# Reading a minibinder interface on a corrinoid methyltransferase

The target is a bacterial 5-methyltetrahydrofolate:corrinoid/iron-sulfur protein co-methyltransferase, or possibly one domain of it.

Target sequence: MKLVGENMNVMSKTLGPAMRERDAGPIRKMAENIASKNVDFIDINLGPARKQGAEMMEWVVKTVNEVTDIPLFLDTSNVEAMEAGLKVVKRDKGKPVINSVSARPERMEALFPLAKTYEAGVVALLLGVDGIPRDENERGILWSELMVKCTEFELAPQDVYVDPIVLPVNTQQNQVQGCTNFMMMFRDIAPGYSSTCGLSNISNGAPEHLRPILNQTYSVILNHLGMESAIVDAFDADLTAFARGGKAEIRDLILKAVNGEDIDTASLSKDMLDYVKTAKLLLGQSLYSDSWLEL

Starting minibinder, 74 residues: MSEFLESPYDNLDSLDDDDVKSFADEIEKNFPQFVNDGFDEDSDFGFEDLVSTDDDEIYDLKDWVLYFFDRGYF

Backbone model:
Amino acid sequence: MKLVGENMNVMSKTLGPAMRERDAGPIRKMAENIASKNVDFIDINLGPARKQGAEMMEWVVKTVNEVTDIPLFLDTSNVEAMEAGLKVVKRDKGKPVINSVSARPERMEALFPLAKTYEAGVVALLLGVDGIPRDENERGILWSELMVKCTEFELAPQDVYVDPIVLPVNTQQNQVQGCTNFMMMFRDIAPGYSSTCGLSNISNGAPEHLRPILNQTYSVILNHLGMESAIVDAFDADLTAFARGGKAEIRDLILKAVNGEDIDTASLSKDMLDYVKTAKLLLGQSLYSDSWLEL
Amino acid sequence: MSEFLESPYDNLDSLDDDDVKSFADEIEKNFPQFVNDGFDEDSDFGFEDLVSTDDDEIYDLKDWVLYFFDRGYF
Repeated sequence: MKLVGENMNVMSKTLGPAMRERDAGPIRKMAENIASKNVDFIDINLGPARKQGAEMMEWVVKTVNEVTDIPLFLDTSNVEAMEAGLKVVKRDKGKPVINSVSARPERMEALFPLAKTYEAGVVALLLGVDGIPRDENERGILWSELMVKCTEFELAPQDVYVDPIVLPVNTQQNQVQGCTNFMMMFRDIAPGYSSTCGLSNISNGAPEHLRPILNQTYSVILNHLGMESAIVDAFDADLTAFARGGKAEIRDLILKAVNGEDIDTASLSKDMLDYVKTAKLLLGQSLYSDSWLEL
Repeated sequence: MSEFLESPYDNLDSLDDDDVKSFADEIEKNFPQFVNDGFDEDSDFGFEDLVSTDDDEIYDLKDWVLYFFDRGYF
């Protein structure tokens, strides 16, 4: 699985002020720290940035590119800021990626021309005028709408990252099934296309110490179903290990749960048992409670 | 147009400092991994310091609400 580091984010109480004040020190330090984890991309998230966002995006992209050649996802709702980033981003190690284009007509009309003009990839976010899709079928409809535009603007399928929307398991466990079920169909309905998600969203609102196992377990499930990339905490070393083919024994246990195979839980260490319980929770085989590992 | 205003904040044009605090508390509760990245433990800075009611600021509350709504967080 390809890894997109999520940590270059304006919401940070350290990075937010640094971006606003053009203080390069914290930005360079974070970029160096993320790069040391050998991620495939870095997501630069400036949020809405509706006023003066073009100057900020240009500055942040240049600052990050001074310390690393890792390709960038550019993550903002501001179209002018997106274009400003695309004009200055280093491309030596791969195309920049627009994060994101949803199925709203105004978003598609503004951002697909930029993807073509600047030879950028896109995250195709499965969100429409009616908001969050209810299930895998509505995700499929939104994908068909976005795919028509991808074809119209002649985007190569491997440069399009379909994002089915990962939602928190603690409050929206049915939506986790909608995302999982969409991925079960993905290779049939999106042949040759890439994929991504905001993986950390699976554990939003969960107890902080329990978030890593949720993120790690769902990354294994999604990758098995064909998810080719994820936007992740670059500093979760266990997640990185799973993505690079490590922890094969735990991965195989997770996949047994996905396939409905019998697991001899009496022979498992607590650590391995925790991953099996987490896989079953994410698959909807038990109801969410913050104590799921204690049962 | 009004479909974009089906957020928990009913009137984006009348938002005030109490709405800033309520929104910032919600974001810090739901996205602590971004707000509290662990690189500055002594900062008195919070997410509410990135949110303004001034339309001339780069980050105002109206724009943040629309950003989260338009990305499927609400």

The site is built largely from target loops. One stretch runs from Asn9 through Met11 and Lys13 into helical residues around Thr14, with Met30 nearby. Another runs from Leu46 through Gly47 and Pro48 to the basic pair Arg50 and Lys51. The binder meets the first with a long loop carrying Phe34, Val35, Asp37 and Phe39, and the second with Ile58, Tyr59 and its third helix, which presents Asp63, Trp64 and Tyr67.

All structures here are models, and every verdict on binding is a prediction from the modelled interface, not a measurement. Each mutant is made from and compared with the template, meaning the best design so far.

## 1. p.Phe45Glu/p.Phe69Lys

This pair is predicted to improve binding. In the binder's long loop, Phe45 rests against target Pro17, whereas Glu45 only grazes target Lys13. On the third helix, Phe69 brushes target Leu127, and Lys69 has no lasting partner. Elsewhere, binder Asp37 gains a hydrogen bond to target Thr14, while binder Glu57 trades a salt bridge with target Arg20 for a backbone hydrogen bond to Lys51.

Neither new side chain makes a contact that explains the gain. Polar residues may simply suit these lightly engaged positions better than phenylalanine. Both edits enter the template.

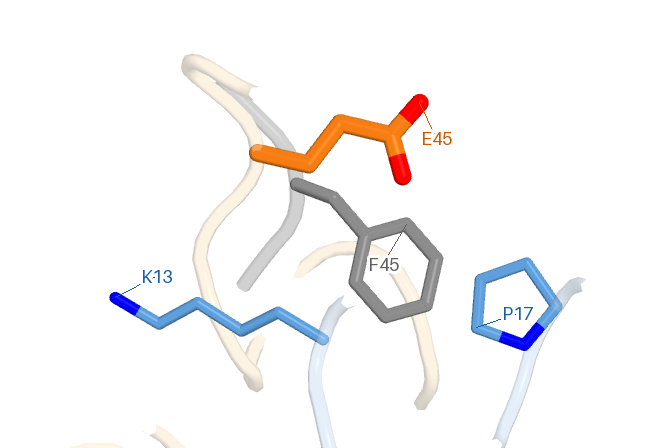
The p.Phe45Glu edit near target Lys13 and Pro17, with the old side chain gray, the new one orange and target residues blue. The close-ups each come from a single predicted structure, whose polar contacts are dashed; some don't hold up in repeat predictions, and the text doesn't count them.

## 2. p.Glu57Pro/p.Tyr67Asp

Predicted binding is essentially unchanged, so the template stays. Binder Tyr67 hydrogen-bonds to target Asn45 and lies against Gly47, Pro48 and Ser77. The shorter aspartate gives up Asn45 but still meets Gly47 and Pro48, and it hydrogen-bonds to Ser77, so one polar contact plausibly substitutes for another. In the binder loop, Pro57 loses the backbone hydrogen bond that glutamate makes to target Lys51, at no evident net cost.

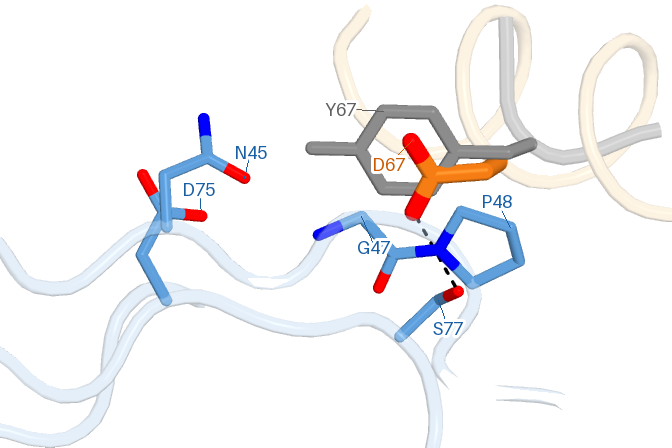
The p.Tyr67Asp edit among target Asn45, Gly47, Pro48, Asp75 and Ser77.

## 3. p.Glu45Asp/p.Asp63Val

The mutant comes out far behind in the prediction and is dropped. It has no reliable docked position, so only the old contacts can guide us. Binder Glu45 scarcely reaches the target, but Asp63, on the third helix, sits against target Pro48 and Arg50 and forms salt bridges with Arg50 and Lys51. Valine cannot pair with those charges, and its branched side chain is less comfortable in a helix. That makes position 63 the likelier cause, although the edits are not separated.

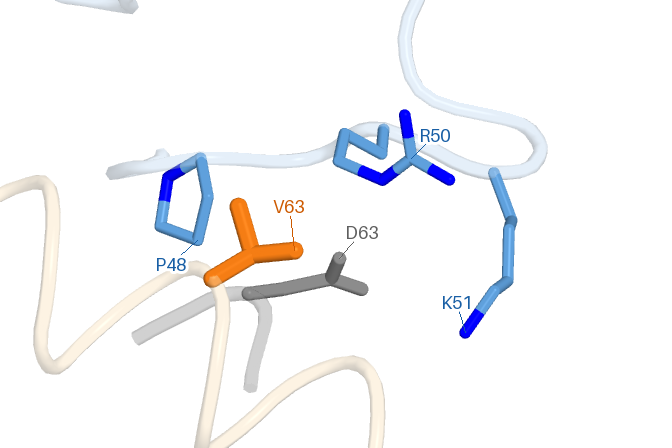
The p.Asp63Val edit laid onto the template's pose, with target Pro48, Arg50 and Lys51.

## 4. p.Gly46Asp/p.Asp60Thr

The modelled interaction gets stronger, and both loop edits are carried forward. Binder Gly46 has no stable contact, and Asp46 just reaches target Lys13. Binder Asp60 forms a salt bridge with target Lys51, which Thr60 exchanges for a glancing contact with Arg50.

Those local changes hardly explain an improvement. The benefit may come from the loop settling differently: binder Asn36 gains a hydrogen bond to target Lys13, and binder Phe39 and Glu45 now lean on target Pro26 and Pro17, respectively, although a few other contacts lapse.

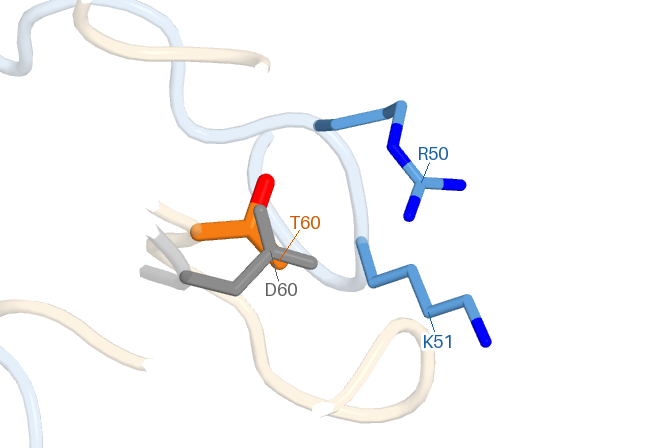
The p.Asp60Thr edit beside target Arg50 and Lys51.

## 5. p.Pro8Leu/p.Asp40Tyr

This mutant is predicted to bind far more tightly and becomes the template. In the binder loop, Asp40 contacts only target Thr14. Tyr40 spreads across Thr14, Leu15, Pro26, Lys29 and Met30 and hydrogen-bonds to the backbone of Pro26 and Met30. An aromatic ring with a hydroxyl tip is a natural match for such a mix of aliphatic surface and backbone groups. Binder Asn30 also picks up target Asn204 and Gly205.

Position 8, in the binder's first helix, makes no persistent target contact as either residue, but replacing proline could stabilize that helix. The tyrosine is the more visible change, yet this mutant cannot tell us which edit earns the gain.

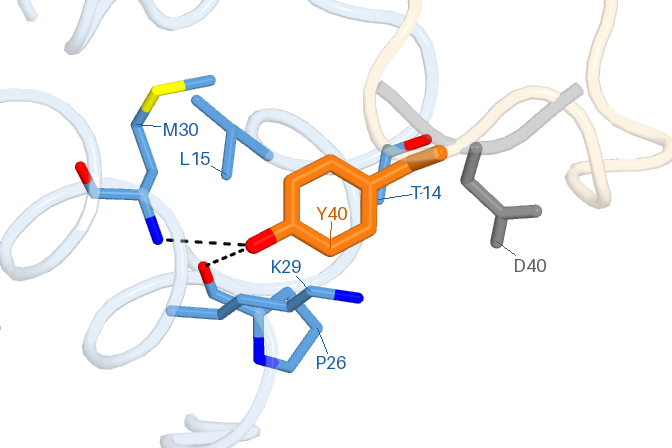
The p.Asp40Tyr edit with target Thr14, Leu15, Pro26, Lys29 and Met30.

## 6. p.Tyr40Asp/p.Tyr73His

The prediction puts this mutant level with the template, which is retained. Returning binder position 40 to aspartate shrinks its footprint to target Thr14. In the binder's tail, Tyr73 rests on target Asn201, while His73 only skims Ile132, Leu167 and Asn201.

Much contact disappears with little consequence. Binder Phe39 reaches target Pro26 and may partly compensate. The result also suggests that Leu8, still present, could have contributed to the preceding gain.

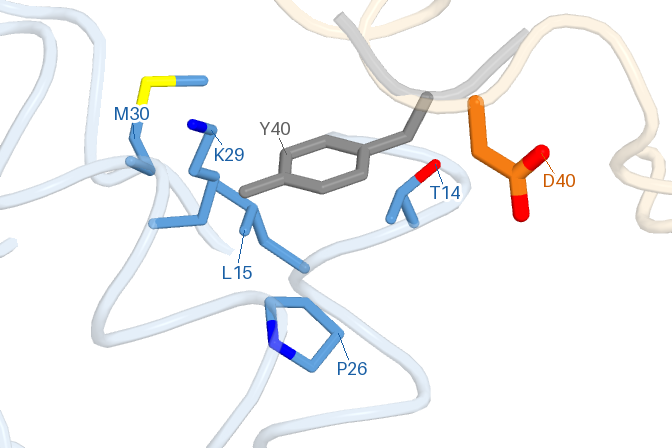
The p.Tyr40Asp edit facing target Thr14, Leu15, Pro26, Lys29 and Met30.

## 7. p.Phe39Gln/p.Tyr67Asp

The modelled interaction is about as strong as before, and neither edit is kept. Binder Phe39 lies against target Met30, Asn33 and Phe235. Glutamine is long enough to keep touching Met30 and Phe235, and it adds a hydrogen bond to Asn33 and a backbone hydrogen bond to Lys29. Binder Asp67 again swaps target Asn45 for Ser77, while binder Arg71 takes up a bond to Asn45. Both aromatic positions seem able to accept a polar residue that preserves some packing and finds a partner.

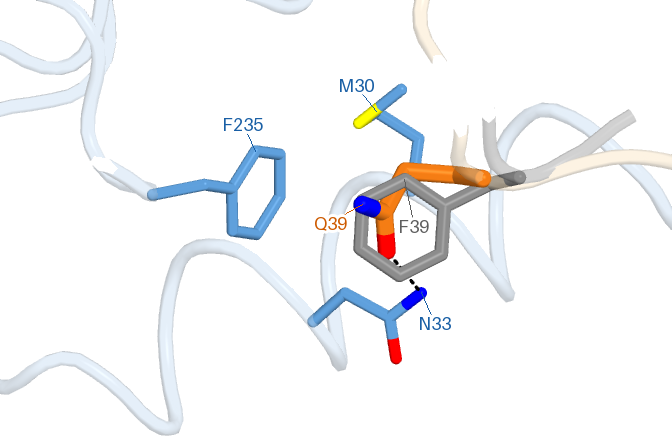
The p.Phe39Gln edit next to target Met30, Asn33 and Phe235.

## 8. p.Asp37Pro/p.Tyr59His

Together these loop edits are predicted to impair binding severely, and the template stands. The mutant cannot be placed on the target with confidence. In the template, binder Asp37 hydrogen-bonds to target Ser12 and touches Met30. Binder Tyr59 nestles among target Val10, Arg20, Leu46, Pro48, Ala49 and Met56, with a hydrogen bond to the Leu46 backbone.

Histidine is smaller and more polar, and would probably fill that space poorly. Proline removes the carboxylate at 37 and constrains the loop. Either edit, or both, could be responsible.

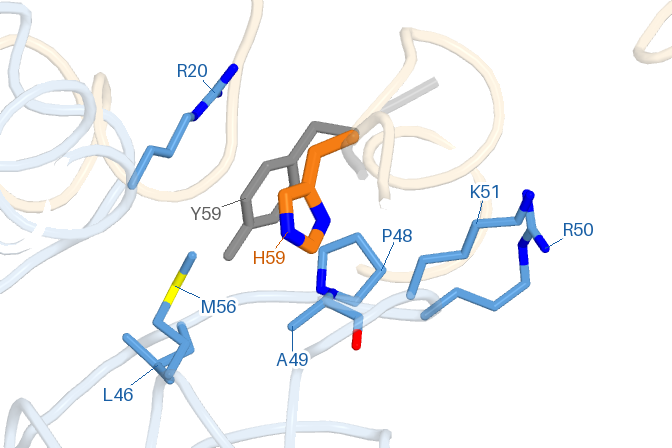
The p.Tyr59His edit laid onto the template's pose, with target residues including Arg20, Leu46, Pro48, Ala49 and Met56.

## 9. p.Tyr40Asp/p.Trp64Asp

This mutant is predicted to bind much more weakly and is set aside. No trustworthy complex emerges. Because Asp40 is tolerated in mutant 6, suspicion falls on binder Trp64, which projects from the third helix onto target Val10, Met11, Gly47 and Pro48. Its broad indole thus spans both main target loops. Aspartate would remove that bridge and put a charge against largely nonpolar surface, a plausible reason for the loss.

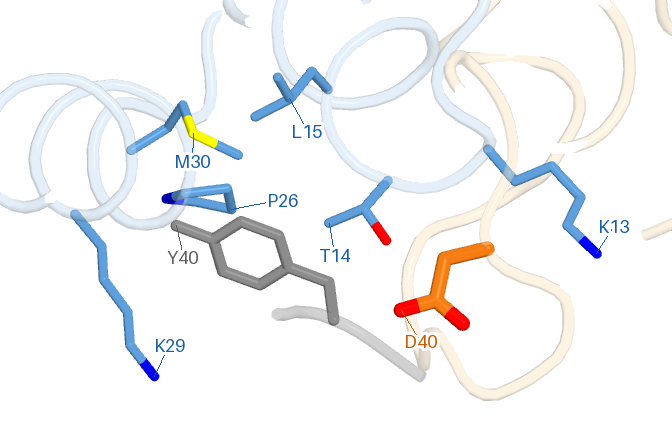
The p.Tyr40Asp edit laid onto the template's pose, with target Lys13, Thr14, Leu15, Pro26, Lys29 and Met30.

## 10. p.Asn30Leu/p.Tyr67Gly

The modelled interaction gets much weaker, so neither edit goes forward. The binding geometry is too uncertain to read new contacts. In the template, Asn30 of the binder's second helix touches target Asn204, hydrogen-bonds to the Gly205 backbone and uses its own backbone to bond with Arg211. Leucine lacks its side-chain amide. Glycine at binder position 67 leaves no side chain for target Asn45, Gly47 or Pro48, and may also loosen the third helix. The two effects cannot be disentangled here.

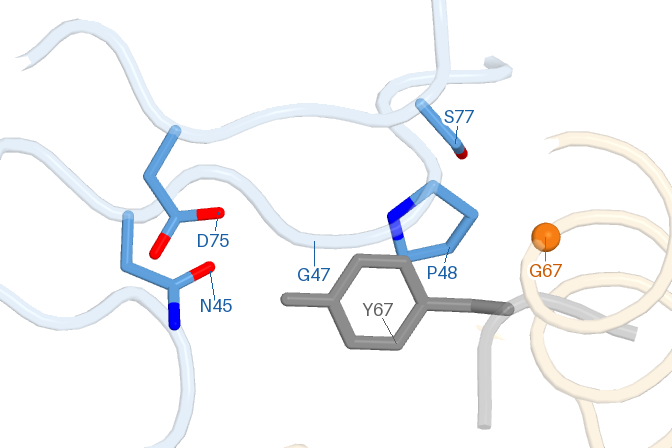
The p.Tyr67Gly edit with target Asn45, Gly47, Pro48, Asp75 and Ser77.

## 11. p.Tyr40Asp/p.Tyr67Asp

Replacing both tyrosines makes no appreciable difference to predicted binding, and the template is unchanged. Binder Asp40 keeps only target Thr14, while Asp67 holds on to target Gly47 and Pro48 and bonds to Ser77. Binder Phe39 leaves target Asn33 and takes up Thr14, Leu15 and Pro26, part of the surface Tyr40 vacates. The neighbouring aromatics may therefore be partly redundant.

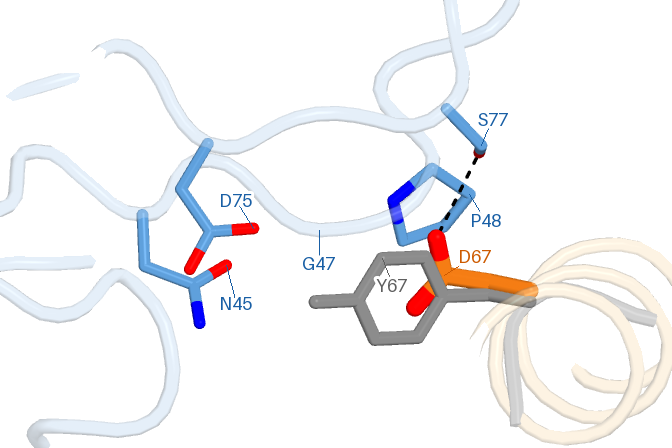
The p.Tyr67Asp edit beside target Asn45, Gly47, Pro48, Asp75 and Ser77.

## 12. p.Val35Thr/p.Tyr40Asp

The mutant comes out neither ahead nor behind in the prediction and is not adopted. In the binder loop, Val35 lies against target Lys13, and their backbones share a hydrogen bond. Threonine, similar in shape but more polar, makes only faint contact with target Met11 and Lys13. Binder Asp40 hardly reaches target Thr14, but Phe39 again moves onto Thr14 and Leu15, which may cushion the loss of the tyrosine.

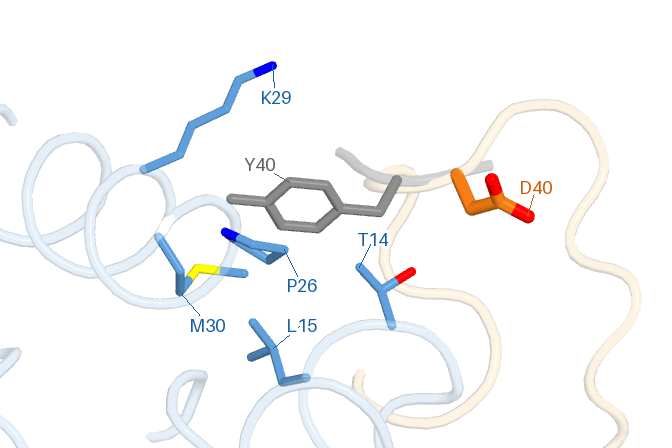
The p.Tyr40Asp edit near target Thr14, Leu15, Pro26, Lys29 and Met30.

## 13. p.Val35Thr/p.Tyr40Asn

Computed binding holds roughly steady, leaving the template in place. This time binder Thr35 keeps a backbone hydrogen bond to target Lys13, an interaction that need not depend on valine. Binder Asn40 maintains none of the tyrosine's contacts. Target Lys13 also gains a salt bridge with binder Glu28 and contact with Phe47. These may compensate, but the simpler inference is that position 40 need not engage the target in this background.

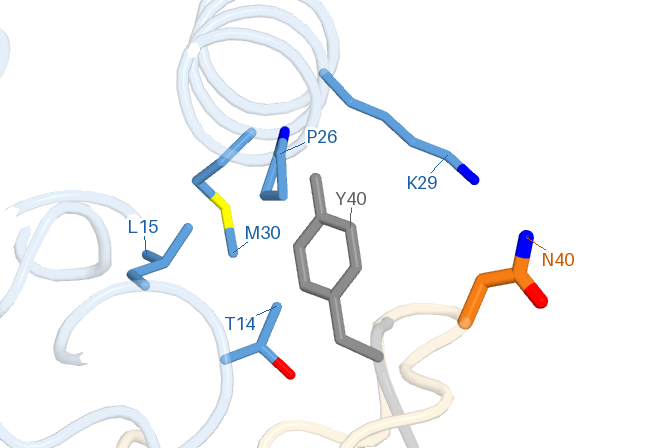
The p.Tyr40Asn edit with target Thr14, Leu15, Pro26, Lys29 and Met30.

## 14. p.Tyr40Met/p.Ser43Glu

This pair is predicted to bind about as tightly as the template, which stays. Although hydrophobic, binder Met40 covers only target Thr14. Further along the loop, Ser43 hydrogen-bonds to the backbone of target Lys13, whereas the longer Glu43 merely brushes Lys13 and Thr14. No new contacts appear elsewhere, so both lost interactions look dispensable even without visible compensation.

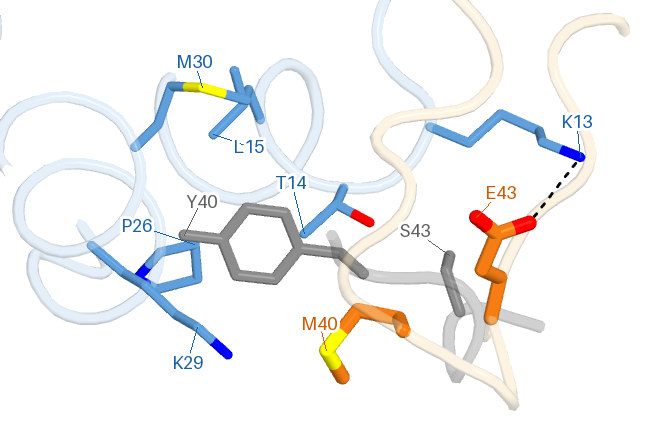
The p.Tyr40Met/p.Ser43Glu edits with target Lys13, Thr14, Leu15, Pro26, Lys29 and Met30.

## 15. p.Asp63Gln/p.Tyr67Ala

The prediction places this mutant far behind, and it is discarded. The model offers no dependable arrangement of the complex. Both edits lie on the binder's third helix, at positions that contact target Pro48 in the template. Glutamine remains polar but lacks the charge with which Asp63 pairs with target Arg50. Alanine can make neither the tyrosine's hydrogen bond to target Asn45 nor the aspartate's to Ser77. The result echoes mutants 3 and 10 without showing which position matters more.

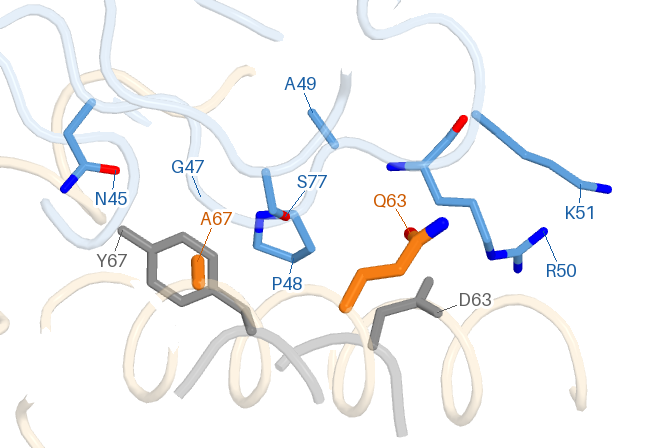
The p.Asp63Gln/p.Tyr67Ala edits laid onto the template's pose, with target residues including Asn45, Pro48, Arg50, Lys51 and Ser77.

## The design overall

The best design is mutant 5, which is predicted to bind far more tightly than the start. It carries p.Pro8Leu/p.Asp40Tyr/p.Phe45Glu/p.Gly46Asp/p.Asp60Thr/p.Phe69Lys.

Final sequence: MSEFLESLYDNLDSLDDDDVKSFADEIEKNFPQFVNDGFYEDSDEDFEDLVSTDDDEIYTLKDWVLYFKDRGYF

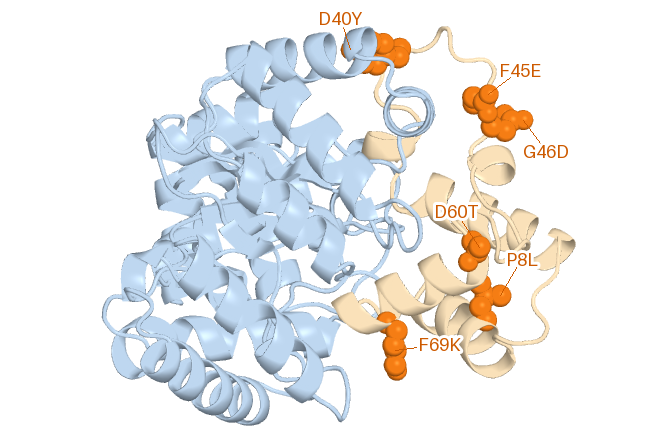
The whole final complex, with the target pale blue, the binder pale orange and side chains that differ from the start as orange spheres.

## What this target wants from a binder

The predictions favor a binder that grips the target loop around Pro48. That means large aromatics at binder positions 59 and 64, reaching across to target Val10, and an acidic residue at 63 facing target Arg50. Binder position 67 accepts tyrosine or aspartate, both of which combine packing with a hydrogen bond. Since every mutant carries two edits, these assignments remain inferences.

On the target's Lys13 and Met30 side, the predictions are more permissive. Binder position 35 takes threonine, 39 glutamine, 43 glutamate, and 40 aspartate, asparagine or methionine as well as tyrosine, so an extensive contact is not necessarily an essential one. The favored background has leucine at 8 and polar residues at 45, 46, 60 and 69, and it is prudent to keep the hydrogen-bonding Asn30 and Asp37.

The changes to avoid are those that accompany large predicted losses: removing the charge at 63, replacing Tyr59 or Trp64 with smaller polar residues, cutting 67 back to glycine or alanine, and placing proline at 37 or leucine at 30.